Reshaping a nanobody against a bacterial Ryr domain protein

An asparagine on a helix of the target lies between a pair of threonines and a hydrophobic patch, offering hydrogen bonds to any loop that passes over it. The target is the ryanodine receptor Ryr domain-containing protein of Desulfonema ishimotonii, and the binder is a nanobody of 119 residues.

Target sequence: MKKITVEQAARSFHQHLKAFRESLGDYTLPDWEETTKHNREMGVRFVRYTLANQSITPESHHEKWVANMAKRGWRHGNERNPDKKTHPCMVPWEDLPYHEQAKTVLMIATVNILRPMICDDEEDDEGATAEGGAEEPQSPRPNGNYNSLGRMNVKHMYVTNFM

Starting nanobody: QVQLVESGGGLVQAGGSLRLSCAASGSDLSEYVSGWYRQAPGKQRELVAAILFKGKTHYADSVKGRFTISRDNAKNTVYLQMNSLKPGDTAVYYCNLNPGDYFKDGDYWGQGTQVTVSS

Folding the sequences together gives this model.
Amino acid sequence: MKKITVEQAARSFHQHLKAFRESLGDYTLPDWEETTKHNREMGVRFVRYTLANQSITPESHHEKWVANMAKRGWRHGNERNPDKKTHPCMVPWEDLPYHEQAKTVLMIATVNILRPMICDDEEDDEGATAEGGAEEPQSPRPNGNYNSLGRMNVKHMYVTNFM
Amino acid sequence: QVQLVESGGGLVQAGGSLRLSCAASGSDLSEYVSGWYRQAPGKQRELVAAILFKGKTHYADSVKGRFTISRDNAKNTVYLQMNSLKPGDTAVYYCNLNPGDYFKDGDYWGQGTQVTVSS
């Protein structure tokens, strides 16, 4: 068993991100085993998206996140405010503080380092069933990619880089 | 949608105690990491204490041993017991509900309650 699951890869990036956030004084991300099912599903979705988009970069990911947030009515503001829909990270990549850039770099780098070991559920070798034939958006997909897959809807893409 | 109402702030002498309460409506506290933040004039807002989904807690070093965060899911309320208060604890205290995830578009903040500790 030299391969890991998509969930195990999601756990790895989660624990790395948690450690980085704590180094900045943010203790609101629980350990993977203690977080919600919803949050674990979001982590898995991020891993799957990154696997499907090999050309994704931290910059392209961020720029797509900004575009998606703008389509949801968010705009730049000096403070994050869900009621006013303002977020300080809605700026060009080059204007992000280094620690915000580092979060995005860490998330993508962790997945890319693990990529050779990941056994995706959608491997084409095995009994493909009609599982998931309906494109039901049960949870937002967190990521954008400027090299879009063509079938991704901007409304269903979410990005986090504001820890 | 979700509303947070803080109470329990006020003026207190150094060495005294206060208990802050944050009553939530519009969502269950069990779905969030609950936290207390504070902001003194001219300073950035800082985390004071957090209580995670399974009850694990975190405290800022400056308040460890003096402050206790707790949560009552039946009352949908999170508390901050503040003992041995110092003038340096003077700030506006904010309740926060955080989804504990990678996305911050679900945070909720209270309006804040003033705590003033006189020497």

Every structure and binding effect described here is computed rather than measured. Numbering is sequential along each chain, with no antibody scheme applied. Each mutant is made by editing the current lead, the best nanobody so far.

At the start, the binder's CDR2 loop rests against target Tyr27, Pro30 and Glu34 to Thr36. Its CDR3 loop crosses the asparagine, Asn39, to reach the patch around target Phe13 and Met42.

The first mutant combines P99L, Y102E and D107E in CDR3. Binder Pro99 has no steady partner, Tyr102 lies in the hydrophobic patch and hydrogen-bonds to target His14, and Asp107 rests against target Arg80. The model says these edits strengthen the interface, and the mutant becomes the current lead. In a shifted pose, Glu102 keeps the His14 bond, while the backbones of Leu99, Glu102 and Glu107 bond to target Asn39, Arg21 and Arg80, respectively. Better seating of the loop may explain the gain, though no single edit can be credited.

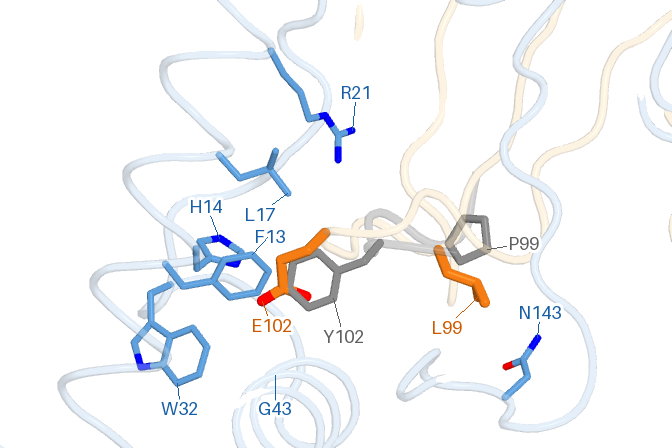
Y102E and P99L near target Phe13, His14, Leu17 and Arg21, with old side chains gray, new ones orange and target residues blue. In every panel, a dashed line is a polar contact in that particular model; only those that persist from model to model count as bonds in the text.

The next mutant pairs V33I in CDR1 with F53D in CDR2. Binder Val33 touches target Thr28 and Pro30, and Phe53 covers target Pro30, Thr35 and Thr36. Following these edits, the complex shows greatly impaired predicted binding. No reliable pose emerges. Aspartate is probably a poor substitute for a ring lying against proline, though the larger isoleucine could also interfere.

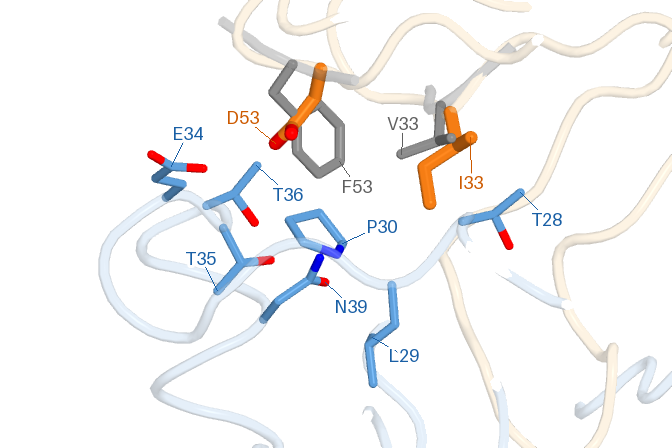
F53D and V33I laid onto the earlier pose, near target Thr28, Pro30, Thr35 and Thr36.

G100L and D105I alter CDR3, where the Gly100 backbone bonds to target Thr35 and Asn39 and Asp105 forms a salt bridge with target Arg141. The predicted outcome, relative to the current lead, is a large loss. The binder cannot be placed with confidence. A side chain at position 100 may obstruct the backbone's close approach, and isoleucine cannot keep the salt bridge.

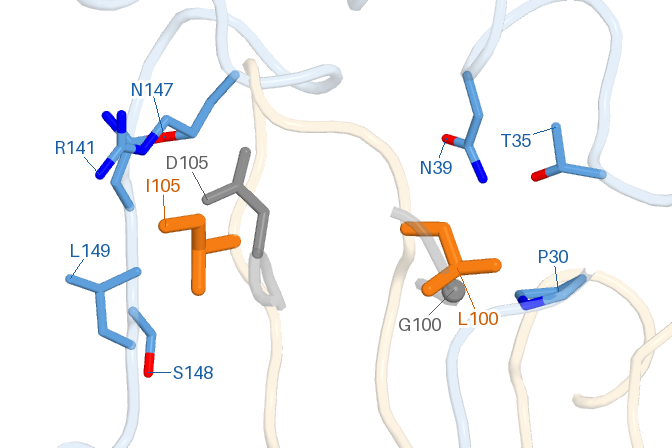
D105I and G100L laid onto the earlier pose, near target Thr35, Asn39 and Arg141.

N98H and Y108M replace CDR3 residues that only graze target Thr28 and Pro82, respectively. For predicted binding, the pair is inconsequential, and it is not kept. His98 hydrogen-bonds to Thr28, Met108 finds no steady partner, and binder Lys56 gains a salt bridge with target Glu34. The contacts do not explain why these additions bring no benefit.

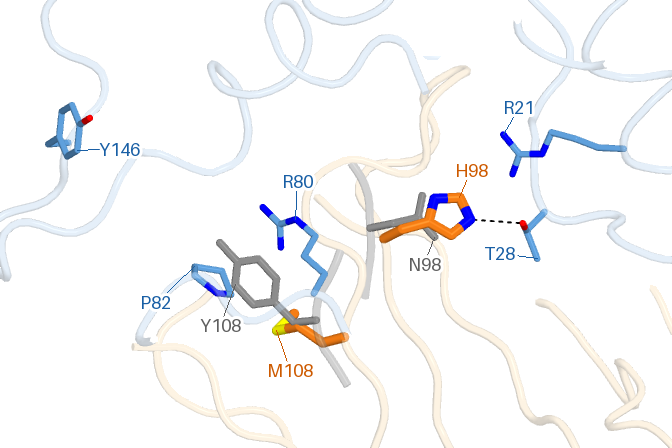
N98H and Y108M with target Thr28, Arg80 and Pro82.

N98Q, G100E and Y108S revisit those two peripheral positions, along with the glycine bonded to target Thr35 and Asn39. The model says the edits severely weaken the interface. There is no dependable pose to inspect, but the loss of glycine is again a plausible cause.

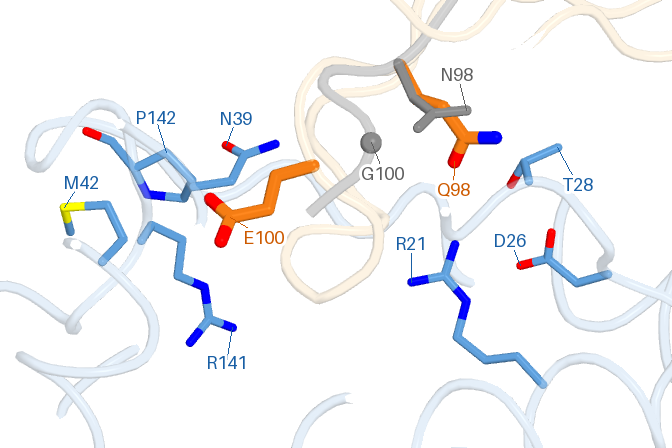
G100E and N98Q laid onto the earlier pose, near target Arg21, Thr28 and Asn39.

D101Y and K104I also fall in CDR3. Binder Asp101 touches target Asn39 and bonds through its backbone to target Arg21, while Lys104 sits near that arginine and pairs with target Asp26. Following the edits, modelled binding is far poorer, and the pose is uncertain. Exchanging two charges for bulky, neutral groups may suit these polar surroundings badly.

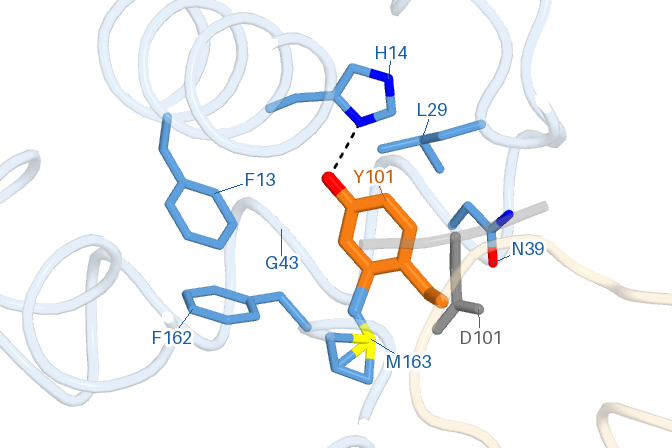
D101Y with target Phe13, His14, Leu29 and Asn39.

Another mutant carries N98R, D101E and Y108M, changing the same aspartate and the residues that skim target Thr28 and Pro82. Against the current lead, the computed outcome is a large loss. No trustworthy pose results. Arg98 might be repelled by target Arg21, but the three effects cannot be separated.

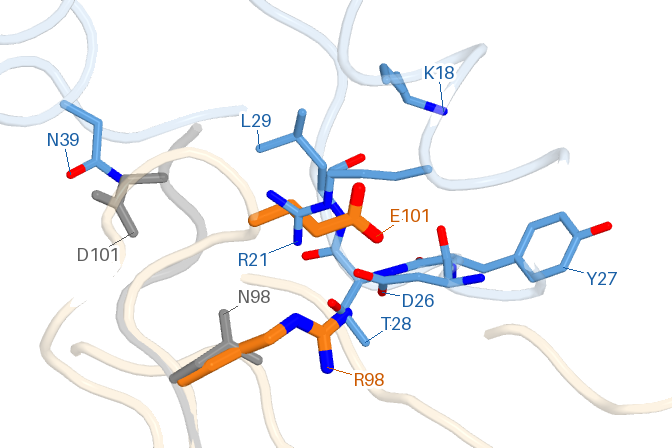
D101E and N98R laid onto the earlier pose, near target Arg21, Thr28 and Asn39.

L99V and D105R replace the leucine whose backbone bonds to target Asn39 and the aspartate paired with target Arg141. For predicted binding, the edits are beneficial, and this mutant becomes the current lead. The pose shifts, leaving Val99 just brushing target Thr36. Arg105 lies against target His87, forms a salt bridge with target Glu100 and bonds through its backbone to target Arg80. The long, positive side chain appears to reach a new anchor, although valine may help reposition the loop.

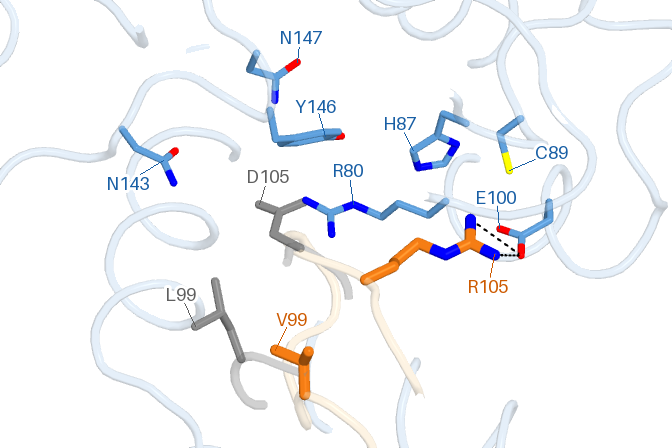
D105R and L99V with target Arg80, His87, Cys89 and Glu100.

K56S in CDR2 is then combined with D101E. In the current lead, Lys56 pairs with target Asp31, and Asp101 hydrogen-bonds to target Thr36, His38 and Asn39. The model says the edits strengthen the interface, so both are carried forward. Glu101 keeps the Thr36 and His38 bonds, nestles against both residues and adds a backbone bond to target Arg21. Ser56 contributes little contact, but the backbones of binder Phe53 and Lys54 now bond to target Glu34. D101E earlier belonged to a failing mutant, which suggests that its companions or the surrounding loop matter.

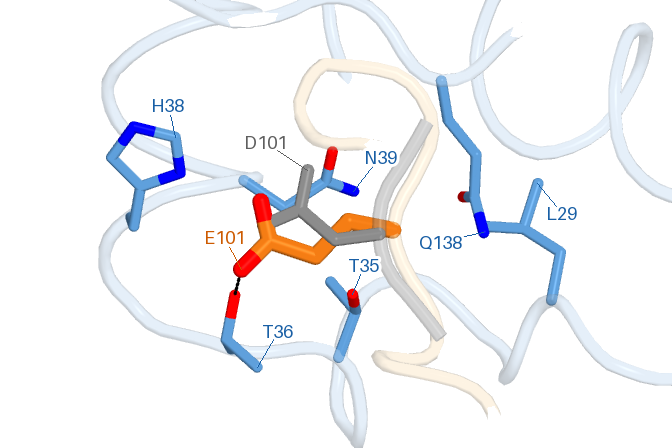
D101E with target Thr35, Thr36, His38 and Asn39.

S56K, K104G and R105A follow. Binder Ser56 grazes target Glu34, Lys104 leans on target His38, and Arg105 now engages target Gln138 to Pro140 as well as Arg80, His87 and Glu100. Following these edits, the complex shows impaired predicted binding. Lys56 has no steady partner, Gly104 and Ala105 make only glancing contacts, and binder Phe53 loses Glu34. Removing the arginine's network is a likely contributor.

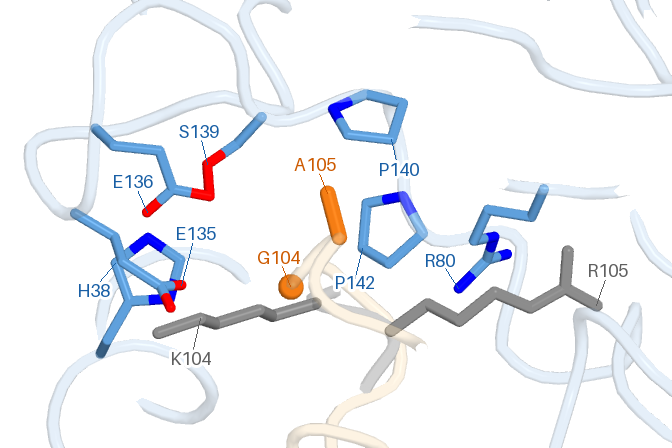
R105A and K104G with target His38, Arg80, Glu136 and Pro140.

G55V in CDR2 and G106P in CDR3 replace glycines that lightly touch target Glu34 and Gln138, respectively. The predicted outcome against the current lead is a large loss. Neither new residue holds a contact, and binder Glu101 and Arg105 lose their backbone bonds to target Arg21 and Arg80. The glycines may permit loop shapes that valine or proline resists.

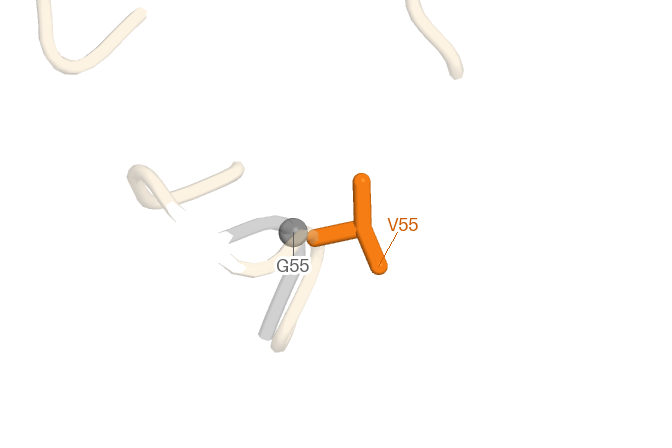
G55V, with no target residue close enough to be drawn.

L52K and E101S change the CDR2 leucine resting on target Pro30 and the glutamate bonded to target Arg21, Thr36 and His38. For modelled binding, the pair is very harmful. Lys52 still touches Pro30 but approaches the like charge of target Lys18, and Ser101 bonds only to target Asn39. Repulsion and shortened reach could both contribute.

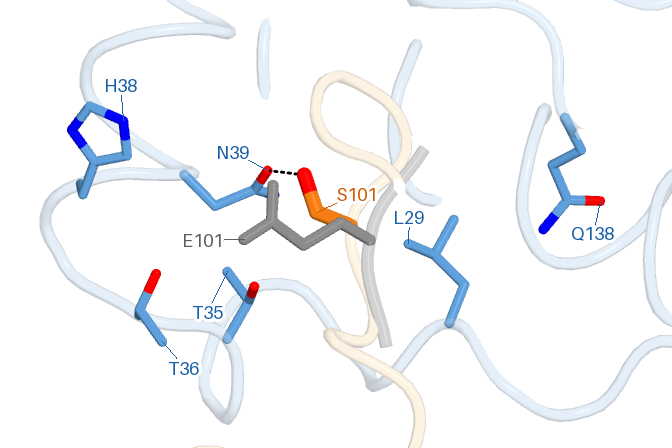
E101S with target Thr36, His38 and Asn39.

V99Y, G100P and E101L rewrite consecutive binder residues: the valine grazing target Thr36, the glycine bonded to target Thr35, and that same glutamate. The model says the edits greatly weaken the interface. Tyr99 and Pro100 make only faint contacts, Leu101 meets target Pro30, Thr35 and Asn39 without hydrogen bonds, and CDR2 loses its bonds to target Glu34. Proline has no backbone NH and leucine no polar tip, so the polar network probably cannot form.

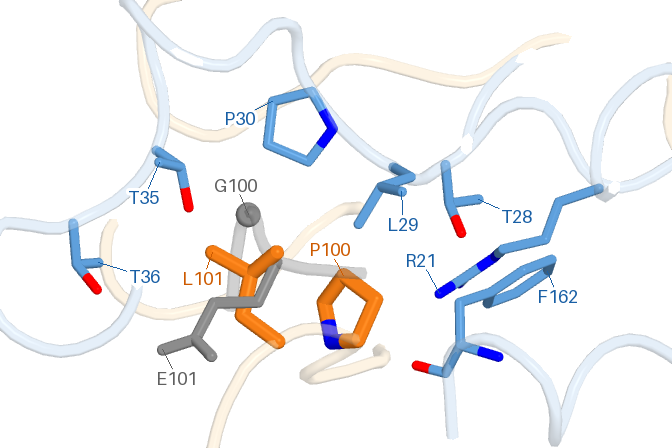
E101L and G100P with target Arg21, Pro30, Thr35 and Thr36.

S56M and E102Y replace the serine beside target Glu34 and a glutamate that now forms salt bridges with target Arg21 and Lys103. Following the edits, predicted binding is much impaired. Tyr102 returns to the hydrophobic patch, but the salt bridges vanish, Met56 has no steady partner, and CDR2 again loses its Glu34 bonds. Charge pairing may be worth more than broad packing here, although methionine could share the blame.

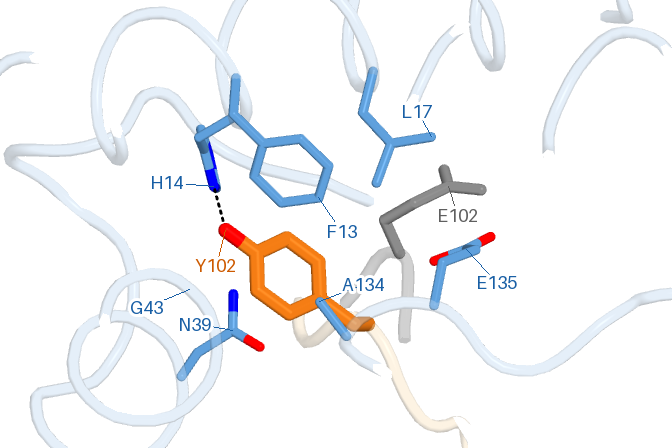
E102Y with target Phe13, His14, Leu17, Asn39 and Gly43.

K104G and R105P remove the lysine against target His38 and the arginine engaging target Arg80, His87 and Glu100. Relative to the current lead, the computed outcome is a large loss. Gly104 only skims Arg80, and Pro105 instead meets target Trp74. As with alanine, the arginine's network disappears, and proline may also distort the loop.

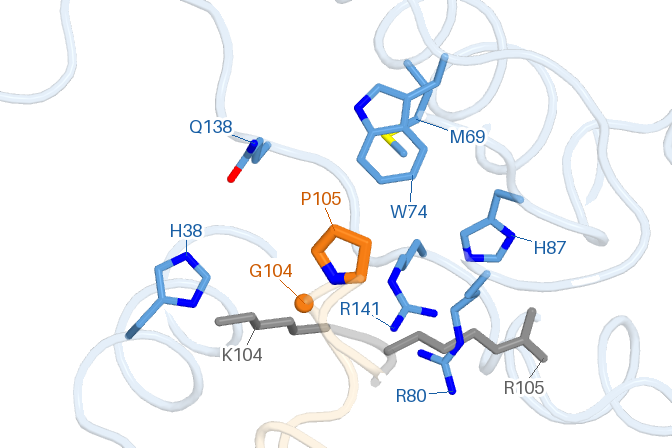
R105P and K104G with target His38, Trp74, Arg80 and His87.

The best design overall is therefore the mutant made by K56S and D101E. It differs from the start by K56S, P99V, D101E, Y102E, D105R and D107E, and is predicted to bind far better, with a confidently modelled interface.

Final nanobody: QVQLVESGGGLVQAGGSLRLSCAASGSDLSEYVSGWYRQAPGKQRELVAAILFKGSTHYADSVKGRFTISRDNAKNTVYLQMNSLKPGDTAVYYCNLNVGEEFKRGEYWGQGTQVTVSS

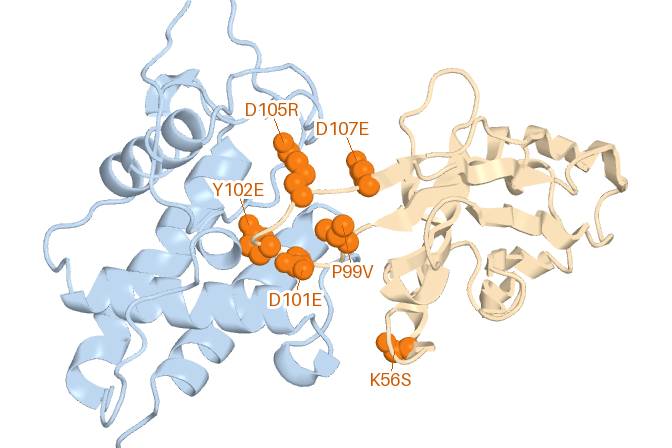
The whole final complex, with the target pale blue, the binder pale orange and side chains that differ from the start as orange spheres.

The predictions favor a binder whose CDR3 surrounds one aromatic anchor with charged side chains. Binder Phe103 fills the patch at target Phe13, Met42 and Phe46, and its backbone and that of Glu102 bond to target Asn39. Position 101 is best served by a glutamate reaching target Thr36 and His38, position 102 by a glutamate pairing with target Arg21 and Lys103, and position 105 by an arginine reaching target His87 and Glu100. In CDR2, the predictions favor hydrophobic Leu52 and Phe53 over target Pro30, with a small residue at 56.

They disfavor mutants that put charges at binder positions 52 or 53, place a short or hydrophobic residue at 101, strip the side chains from 104 and 105, or replace the glycines at 55, 100 and 106. Because the edits always came in combination, each of these preferences remains an inference.